# Designing an antibody Fv against a MaoC-like protein

The target is a MaoC-like domain-containing protein from Chloroflexota.

Target sequence: MPVISKEIKQKNLNAYAKASGDDNPLHLDPEFAAKTQFGGIIAHGMLTLAFVSEMMAAAHGRDWLESGGLRVRFKGAAYVGDRVDVWGNLAKEDGLSRNYSVGVRNSTSGQELITGTAGLDIKQG

Starting Fv, numbered sequentially along its heavy (H:) and light (L:) chains: VH: QVQLQQSGAELVRAGSSVKMSCKASGYNLRGSVINWVKQRPGQGLEWIGYINLNNGFTSYNEKFKGKTTLTVDRSSSTAYMQLRSLTSEDAAVYFCARSSASPGNGGLGPFDSWGQGTTLTVSS VL: DIQMTQTTSSLSASLGDRVTISCRASQDIDERLNWYQQKPDGTVKLLIYYADDLYSGVPSRFSGSGSGTDYSLTISNLEHEDIATYFCQQFYSPPSTFGGGTKLEIK

Predicted structure:
């Protein structure tokens, strides 16, 4: 699987918020975030999930874009400054069907952020 | 890796109060939440509540709100639990346990590091 | 509050055996379930989280399964160090609650 490793930076959260419309102050406002149960700004969950899709697209290209699907759980948070690593392993191969075990690990904290499965169909030709 | 060191055993008179501590150490304590758990023989384990080690945010089991106060000293990365108006029902081993603040589930998560426990004995 | 039930309070097995410890929730907890090991000296360790995820450093002979209301912990190839009491815990909603524990002894 392709190697995807990202540092969580405020500029990327700001850009994601503008693009997605998810402007929750938990991701943007340090004074607001400091008073929550998190105690600081955390990345959008959907941004970190997008890194799994990035890995799958790099591995399978158009097949991922045309037939790909994700089923995941959000298990933790990534703070600004944390490094996150995307992982994936082929779990089942049945004809043209491929199913991967996938996730995102916060390598700074040692926690899993996302775990789940990614499925797609490979096209012959 | 986070390690938790709890204060020593306590023998305290009924009707008084006790304050016990849980000192966290290790790299990257950001987002650490200290949970407290009561264990009596025959009663199993009961979750008391948690406190965020960095900002003092608390969540309590309603059963324990009138009994307990959770506080934190951020400079020493130490969480405290005070039990008041002690009775024989409060005699137990009390654990602190670390989790990470997580979205959903009321802030709950797996307890991935546990202190050694503090034994509280209540005398009449 | 969500009640967690471990109907078997104690278990006796031989070295090398495979045992399964059950845990039932009073409602669907959507796999928000952890398993903990408490050794005879009182020390507690996380084994399994989110029903089936093995915690880092835990031997692969431990595994978890289940969904909805019914969950189990399986220990294969029992070793002497597995003498302990095993607790399940739901973290679906506050207050977090534990099962009553299952004490495992090696005969």
């Amino acid at each position: 699987m392709p190697v995807i490793s990202k540092e969580i930076k405020q500029k990327n959260l700001n850009a994601y918020a503008k693009a997605s419309g998810d402007d929750n102050p938990l991701h943007l406002d340090p004074e607001f975030a400091a008073k929550t149960q998190f105690g600081g700004i955390i990345a959008h969950g959907m941004l970190t999930l997008a890194f799994v899709s990035e890995m799958m697209a790099a591995a399978h290209g158009r097949d991922w874009l045309e037939s790909g699907g994700l089923r995941v759980r959000f298990k933790g948070a990534a703070y600004v400054g944390d490094r996150v690593d995307v992982w994936g392993n082929l779990a089942k191969e049945d004809g043209l069907s491929r199913n991967y075990s996938v996730g995102v690990r916060n390598s700074t904290s040692g926690q899993e952020l996302i775990t789940g499965t990614a499925g797609l169909d490979i096209k012959q030709g | 890796q986070v390690q938790l060191q709890q204060s020593g055993a306590e023998l305290v008179r009924a009707g008084s109060s006790v304050k016990m501590s849980c000192k966290a150490s290790g790299y990257n304590l950001r987002g650490s939440v200290i949970n407290w758990v009561k264990q009596r023989p025959g009663q199993g384990l009961e979750w008391i509540g948690y406190i965020n080690l960095n900002n003092g945010f608390t969540s309590y089991n309603e059963k324990f709100k009138g009994k307990t106060t959770l506080t934190v000293d951020r400079s020493s990365s130490t969480a405290y639990m005070q039990l008041r108006s002690l009775t024989s029902e409060d005699a137990a081993v009390y654990f602190c346990a670390r989790s990470s603040a997580s979205p959903g589930n009321g802030g709950l998560g797996p307890f991935d590091s546990w202190g050694q426990g503090t034994t509280l004995t209540v005398s009449s | 509050d969500i009640q967690m039930t471990q109907t078997t309070s104690s278990l006796s097995a031989s070295l090398g055996d495979r045992v399964t410890i059950s845990c039932r929730a009073s409602q669907d907890i959507d796999e928000r379930l952890n398993w903990y090991q408490q050794k005879p000296d009182g020390t507690v360790k996380l084994l399994i989280y989110y029903a089936d995820d093995l915690y880092s450093g835990v031997p692969s002979r431990f595994s978890g399964s289940g969904s909805g209301t019914d969950y189990s912990l399986t220990i294969s190839n029992l070793e002497h160090e597995d003498i302990a009491t095993y607790f399940c815990q739901q973290f679906y909603s506050p207050p977090s609650t534990f099962g009553g524990g299952t004490k495992l002894e090696i005969k």

All structures and binding changes here are computed predictions, not experimental observations.

## Step 1: H:S100L

H:Ser100, in CDR-H3, hydrogen-bonds to the target's Gln111 (target residues carry no prefix). Where does H:S100L land relative to the starting design?

Prediction: above it. Leucine gives up the hydrogen bond and rests against Gln111, suggesting that covering this surface is worth more than a small polar contact. This variant becomes the running best.

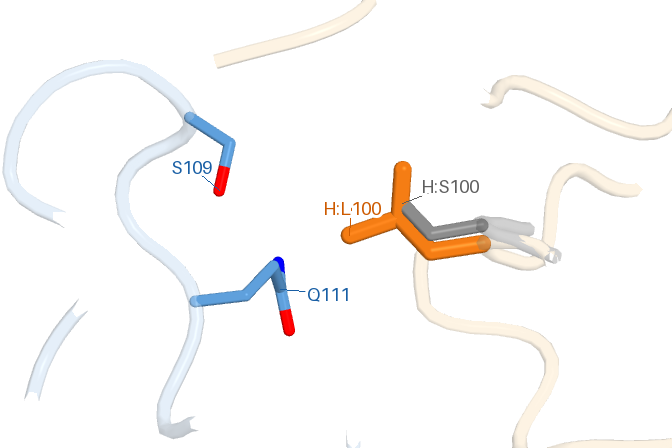
H:S100L beside Ser109 and Gln111, with the old side chain gray, the new one orange and target residues blue. Dashes in these pictures mark polar contacts in a single prediction; the text counts only contacts that most of the models share.

## Step 2: H:R30K/H:G31S/L:Y50T

In CDR-H1, H:Arg30 lies against Tyr79 and forms a salt bridge with Asp82, while H:Gly31 grazes Tyr79. In CDR-L2, L:Tyr50 covers Arg73 and Lys75. Is H:R30K/H:G31S/L:Y50T an upgrade or a downgrade?

Prediction: a large downgrade, with no reliable binding geometry. Lysine keeps the charge but lacks arginine's flat guanidinium group, serine adds bulk, and threonine removes a ring. Any of these could be responsible. The running best stands.

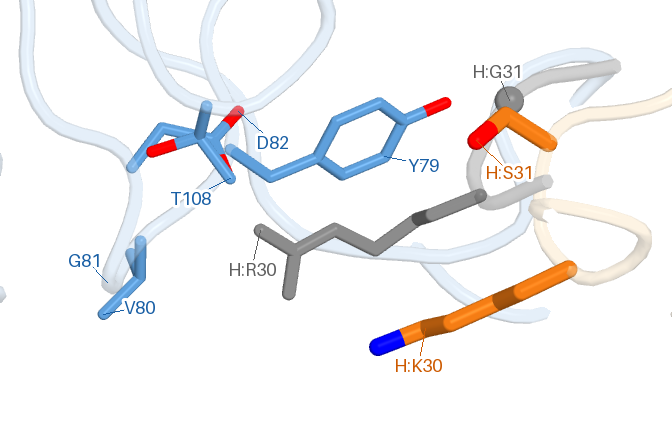
H:R30K and H:G31S near Tyr79, Val80 and Asp82.

## Step 3: H:Y27F

H:Tyr27, in CDR-H1, only brushes Thr108. How does H:Y27F rate as a change to binding?

Prediction: neutral, most likely. Phenylalanine makes no lasting target contact, so the tyrosine hydroxyl appears to contribute little. Tyrosine stays.

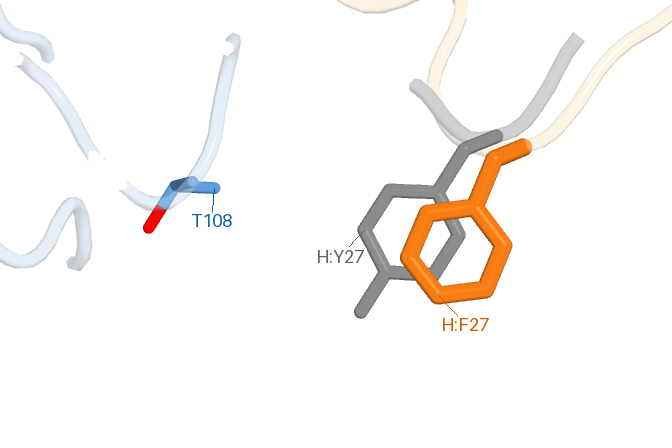
H:Y27F near Thr108.

## Step 4: H:V33F/H:N54L

Neither H:Val33 in CDR-H1 nor H:Asn54 in CDR-H2 touches the target consistently. Does H:V33F/H:N54L make a stronger or weaker binder?

Prediction: stronger. H:Phe33 reaches Gln37, while H:Leu54 remains out of contact. A ring filling space that valine cannot reach is a plausible explanation, though neither substitution is tested alone. Both join the running best.

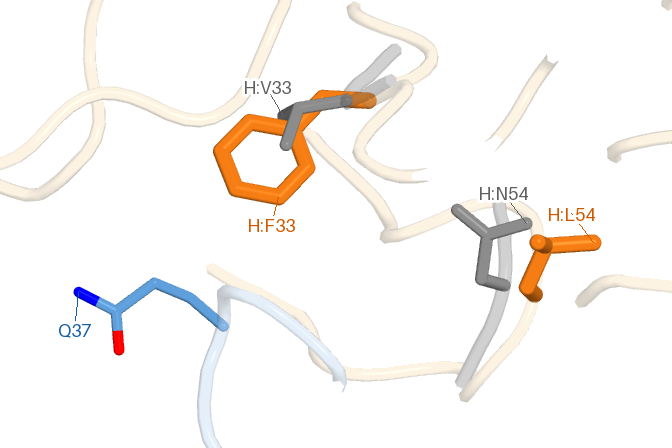
H:V33F and H:N54L, shown with Gln37.

## Step 5: H:G31Y/H:N55H

H:Gly31 sits lightly against Tyr79, and H:Asn55, in CDR-H2, hydrogen-bonds to the backbone of Ala34 and Thr36. What is the expected effect of H:G31Y/H:N55H?

Prediction: sharply diminished binding, and the complex can no longer be modelled with confidence. Tyrosine may crowd the space that glycine leaves open, or histidine may fail to reproduce the compact amide's backbone bonds. Neither is kept.

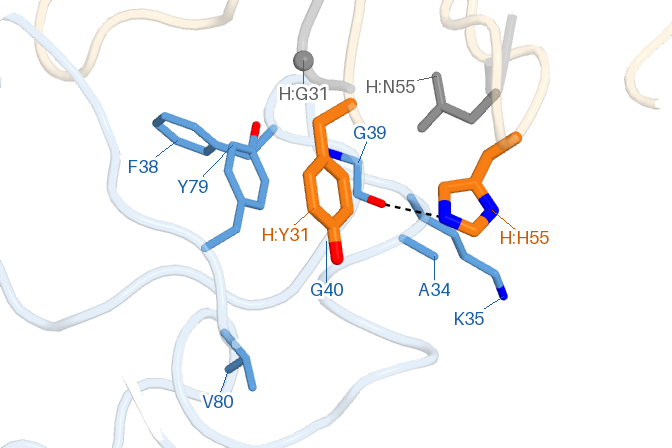
H:N55H and H:G31Y near Ala34, Lys35, Phe38 and Tyr79.

## Step 6: H:F57Y/H:A101G/L:A51T

H:Phe57, in CDR-H2, leans on Thr36 and Gln37, and H:Ala101, in CDR-H3, sits against Phe38. L:Ala51, in CDR-L2, has no regular target partner. Where does H:F57Y/H:A101G/L:A51T land relative to the running best?

Prediction: below it. H:Tyr57 preserves the ring's contacts and L:Thr51 adds none. H:Gly101 merely skims Phe38, Gly76, Ala77 and Gln111, and H:Pro103 loses Phe38. Removing the alanine methyl may loosen the loop, although the other substitutions could contribute. All three are dropped.

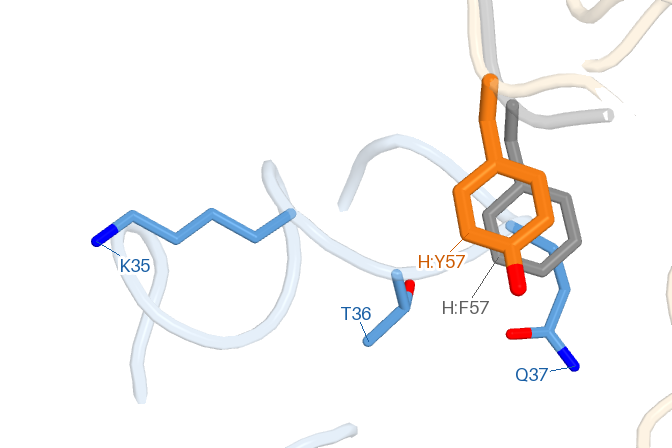
H:F57Y beside Lys35, Thr36 and Gln37.

## Step 7: H:Y50H/L:E31M

H:Tyr50, in CDR-H2, has a glancing contact with Gln37. L:Glu31, in CDR-L1, forms a salt bridge with Arg73. Is H:Y50H/L:E31M an upgrade or a downgrade?

Prediction: a steep downgrade. H:His50 has no stable contact, and uncharged L:Met31 only brushes Arg73. The lost salt bridge is the likelier cause, but the heavy-chain tyrosine might also support nearby loops. The running best is unchanged.

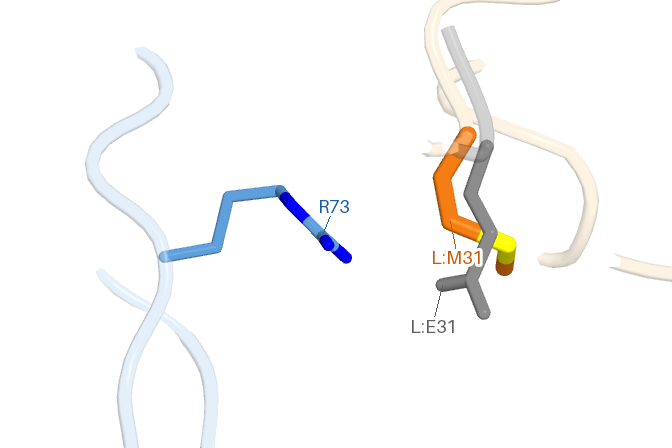
L:E31M next to Arg73.

## Step 8: L:Y50N

In the running best, L:Tyr50 lies against Lys75. How does L:Y50N rate?

Prediction: harmful, most likely. Asparagine still meets Lys75, so the difference probably lies in the quality of the contact. An aromatic face can cover lysine's hydrocarbon stem and attract its charge in a way a small amide cannot. Tyrosine is retained.

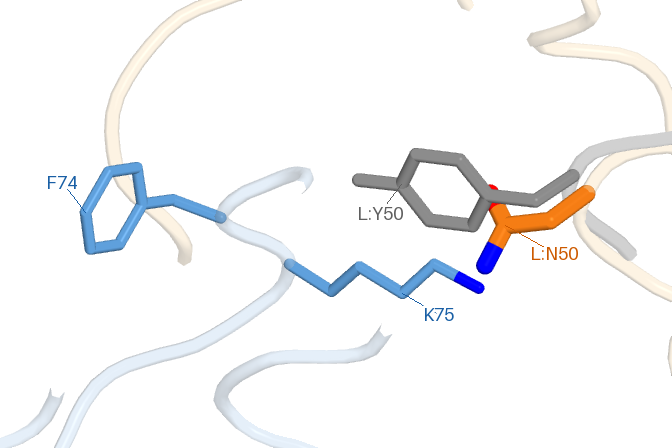
L:Y50N beside Phe74 and Lys75.

## Step 9: H:N28T

H:Asn28, in CDR-H1, makes only faint contact with Thr108 and Ser109. Does H:N28T give a stronger or weaker binder?

Prediction: stronger. Threonine hydrogen-bonds to the Thr108 backbone and nestles against Ser109, perhaps because its short, branched side chain fits this loop more snugly. Farther away, H:Pro103 trades Phe38 for Phe74 and Lys75, so a shift in fit may also help. The running best gains H:Thr28.

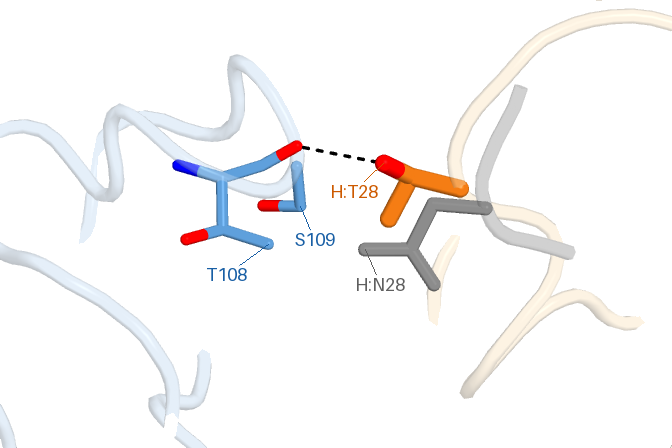
H:N28T beside Thr108 and Ser109.

## Step 10: H:L100F/L:Y49N/L:P94L

H:Leu100 rests on Gln111, the framework residue L:Tyr49 grazes Glu112, and L:Pro94, in CDR-L3, has no persistent contact. What should H:L100F/L:Y49N/L:P94L do to binding?

Prediction: enhance it. H:Phe100 spans Ser109 and Gln111, L:Asn49 hydrogen-bonds to Lys75, and L:Leu94 stays clear of the target. H:Ser102 also gains a hydrogen bond to the Lys75 backbone.

Around Arg73, L:Asp52 replaces L:Asp30 as a salt-bridge partner, the L:Tyr50 backbone gains a hydrogen bond, and the like charge of L:Arg32 is no longer close. Broader packing and better charge pairing may both help, but no single substitution can take the credit. All three carry forward.

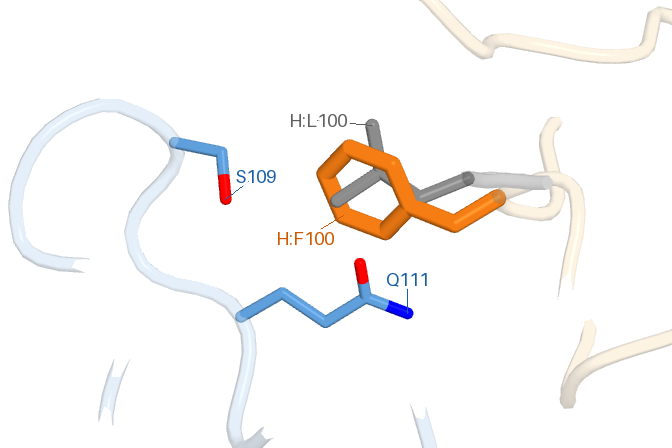
H:L100F beside Ser109 and Gln111.

## Step 11: H:A101M/L:N49K/L:Y50R

H:Ala101 contacts Phe38, and L:Asn49 hydrogen-bonds to Lys75. L:Tyr50 covers Arg73 and Lys75, with its backbone bonded to Arg73. Where does H:A101M/L:N49K/L:Y50R land relative to the running best?

Prediction: far below it, with no trustworthy placement on the target. The new lysine and arginine would bring positive charge to an already positive patch, and methionine may be too long for alanine's niche. These possible causes cannot be separated here, and none of the substitutions is kept.

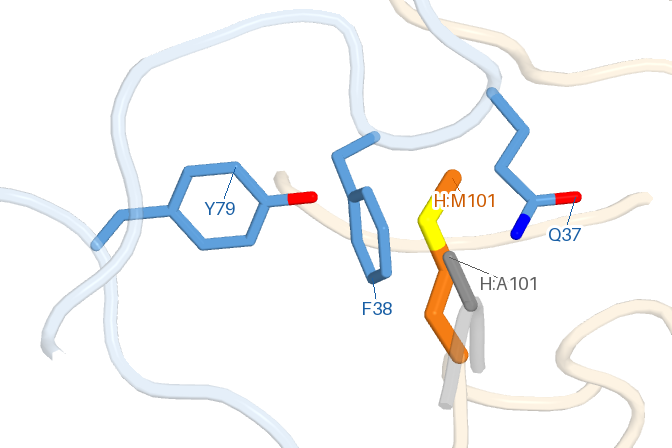
H:A101M near Gln37, Phe38 and Tyr79.

## Step 12: H:G31N

H:Gly31 lightly touches Phe38 and Tyr79. Is H:G31N an upgrade or a downgrade?

Prediction: a downgrade. Asparagine presses against Tyr79 and hydrogen-bonds to Gln111, so the new contacts do not explain the loss. The loop may need glycine's small size or backbone freedom, which would also fit the serine and tyrosine variants in steps 2 and 5. Glycine stays.

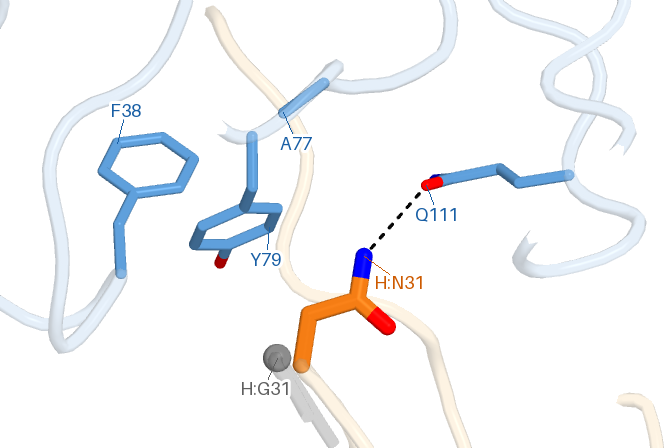
H:G31N among Phe38, Ala77, Tyr79 and Gln111.

## Step 13: H:Y27N

H:Tyr27 skims Thr108 and Ser109. How does H:Y27N rate?

Prediction: neutral, most likely. Asparagine holds no steady contact with the target. Together with step 3, this suggests that neither the hydroxyl nor the ring matters much for binding. The running best keeps its tyrosine.

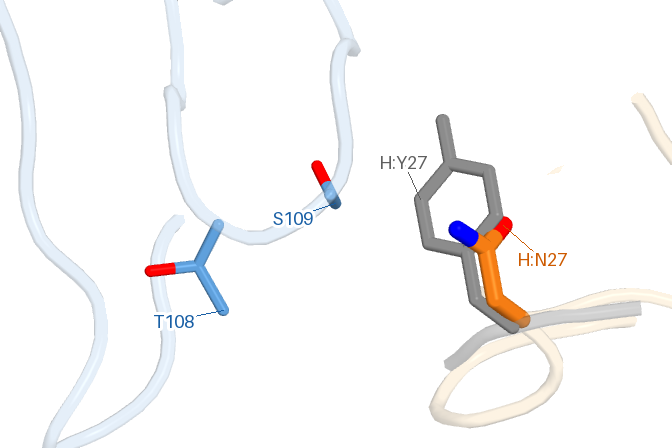
H:Y27N near Thr108 and Ser109.

## Step 14: H:Y27R/H:F100P

H:Tyr27 brushes Thr108 and Ser109, while H:Phe100 lies across Ser109 and Gln111. Does H:Y27R/H:F100P make a stronger or weaker binder?

Prediction: weaker. H:Arg27 hydrogen-bonds to the backbone of Ser107 and Thr108, but H:Pro100 contacts only Gln111, and H:Pro103 loses Lys75. Since position 27 tolerates other substitutions, the likelier cause is proline, which covers less surface and constrains the backbone. Arginine is not tested alone, however. Both are discarded.

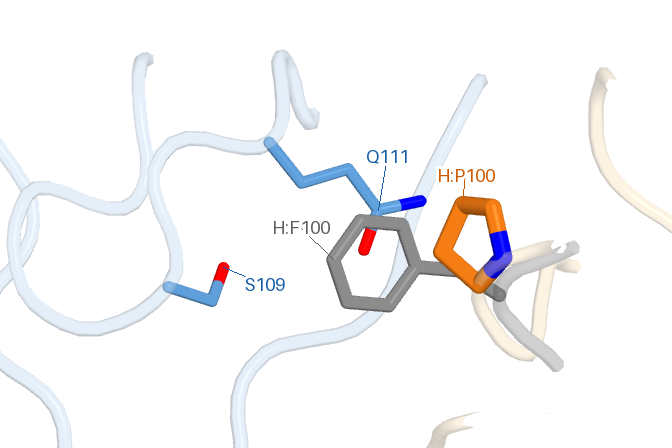
H:F100P beside Ser109 and Gln111.

## What this target wants from a binder

The best design is the one from step 10, carrying H:N28T/H:V33F/H:N54L/H:S100F/L:Y49N/L:P94L. Its interface is modelled confidently, and its predicted binding is far better than that of the start.

Final sequence: VH: QVQLQQSGAELVRAGSSVKMSCKASGYTLRGSFINWVKQRPGQGLEWIGYINLLNGFTSYNEKFKGKTTLTVDRSSSTAYMQLRSLTSEDAAVYFCARSFASPGNGGLGPFDSWGQGTTLTVSS VL: DIQMTQTTSSLSASLGDRVTISCRASQDIDERLNWYQQKPDGTVKLLINYADDLYSGVPSRFSGSGSGTDYSLTISNLEHEDIATYFCQQFYSLPSTFGGGTKLEIK

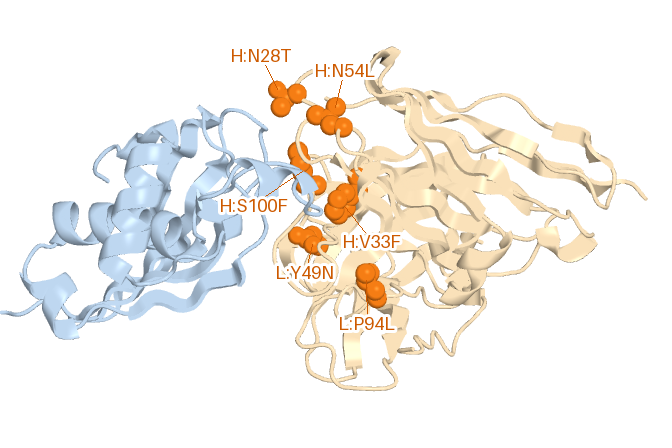
The final complex, with the target pale blue, the binder pale orange and side chains that differ from the start as orange spheres.

At Arg73 and Lys75, the predictions favor acidic and aromatic partners. L:Glu31, L:Asp52 and L:Asp53 supply salt bridges, L:Tyr50 supplies a ring, and L:Asn49 hydrogen-bonds to Lys75. H:Ser102 and H:Pro103 meet the same stretch from CDR-H3.

At Ser109 and Gln111, they favor a large hydrophobic side chain at H:100, leucine or phenylalanine. Threonine is preferred to asparagine at H:28, although its contacts are not prominent in the final model. H:27 appears tolerant.

From Ala34 to Phe38, the favored arrangement combines rings at H:33 and H:57, backbone-binding asparagines at H:52 and H:55, and a small alanine at H:101. Nearby, H:Arg30 engages Tyr79 and Asp82. Support for these choices comes from modelled contacts and combined substitutions, so it is less direct.

The predictions argue against adding a side chain at H:31 or replacing the ring at L:50, and more tentatively against removing acid or adding positive charge near Arg73 and Lys75, or putting proline at H:100. A new hydrogen bond alone is no guarantee of better predicted binding.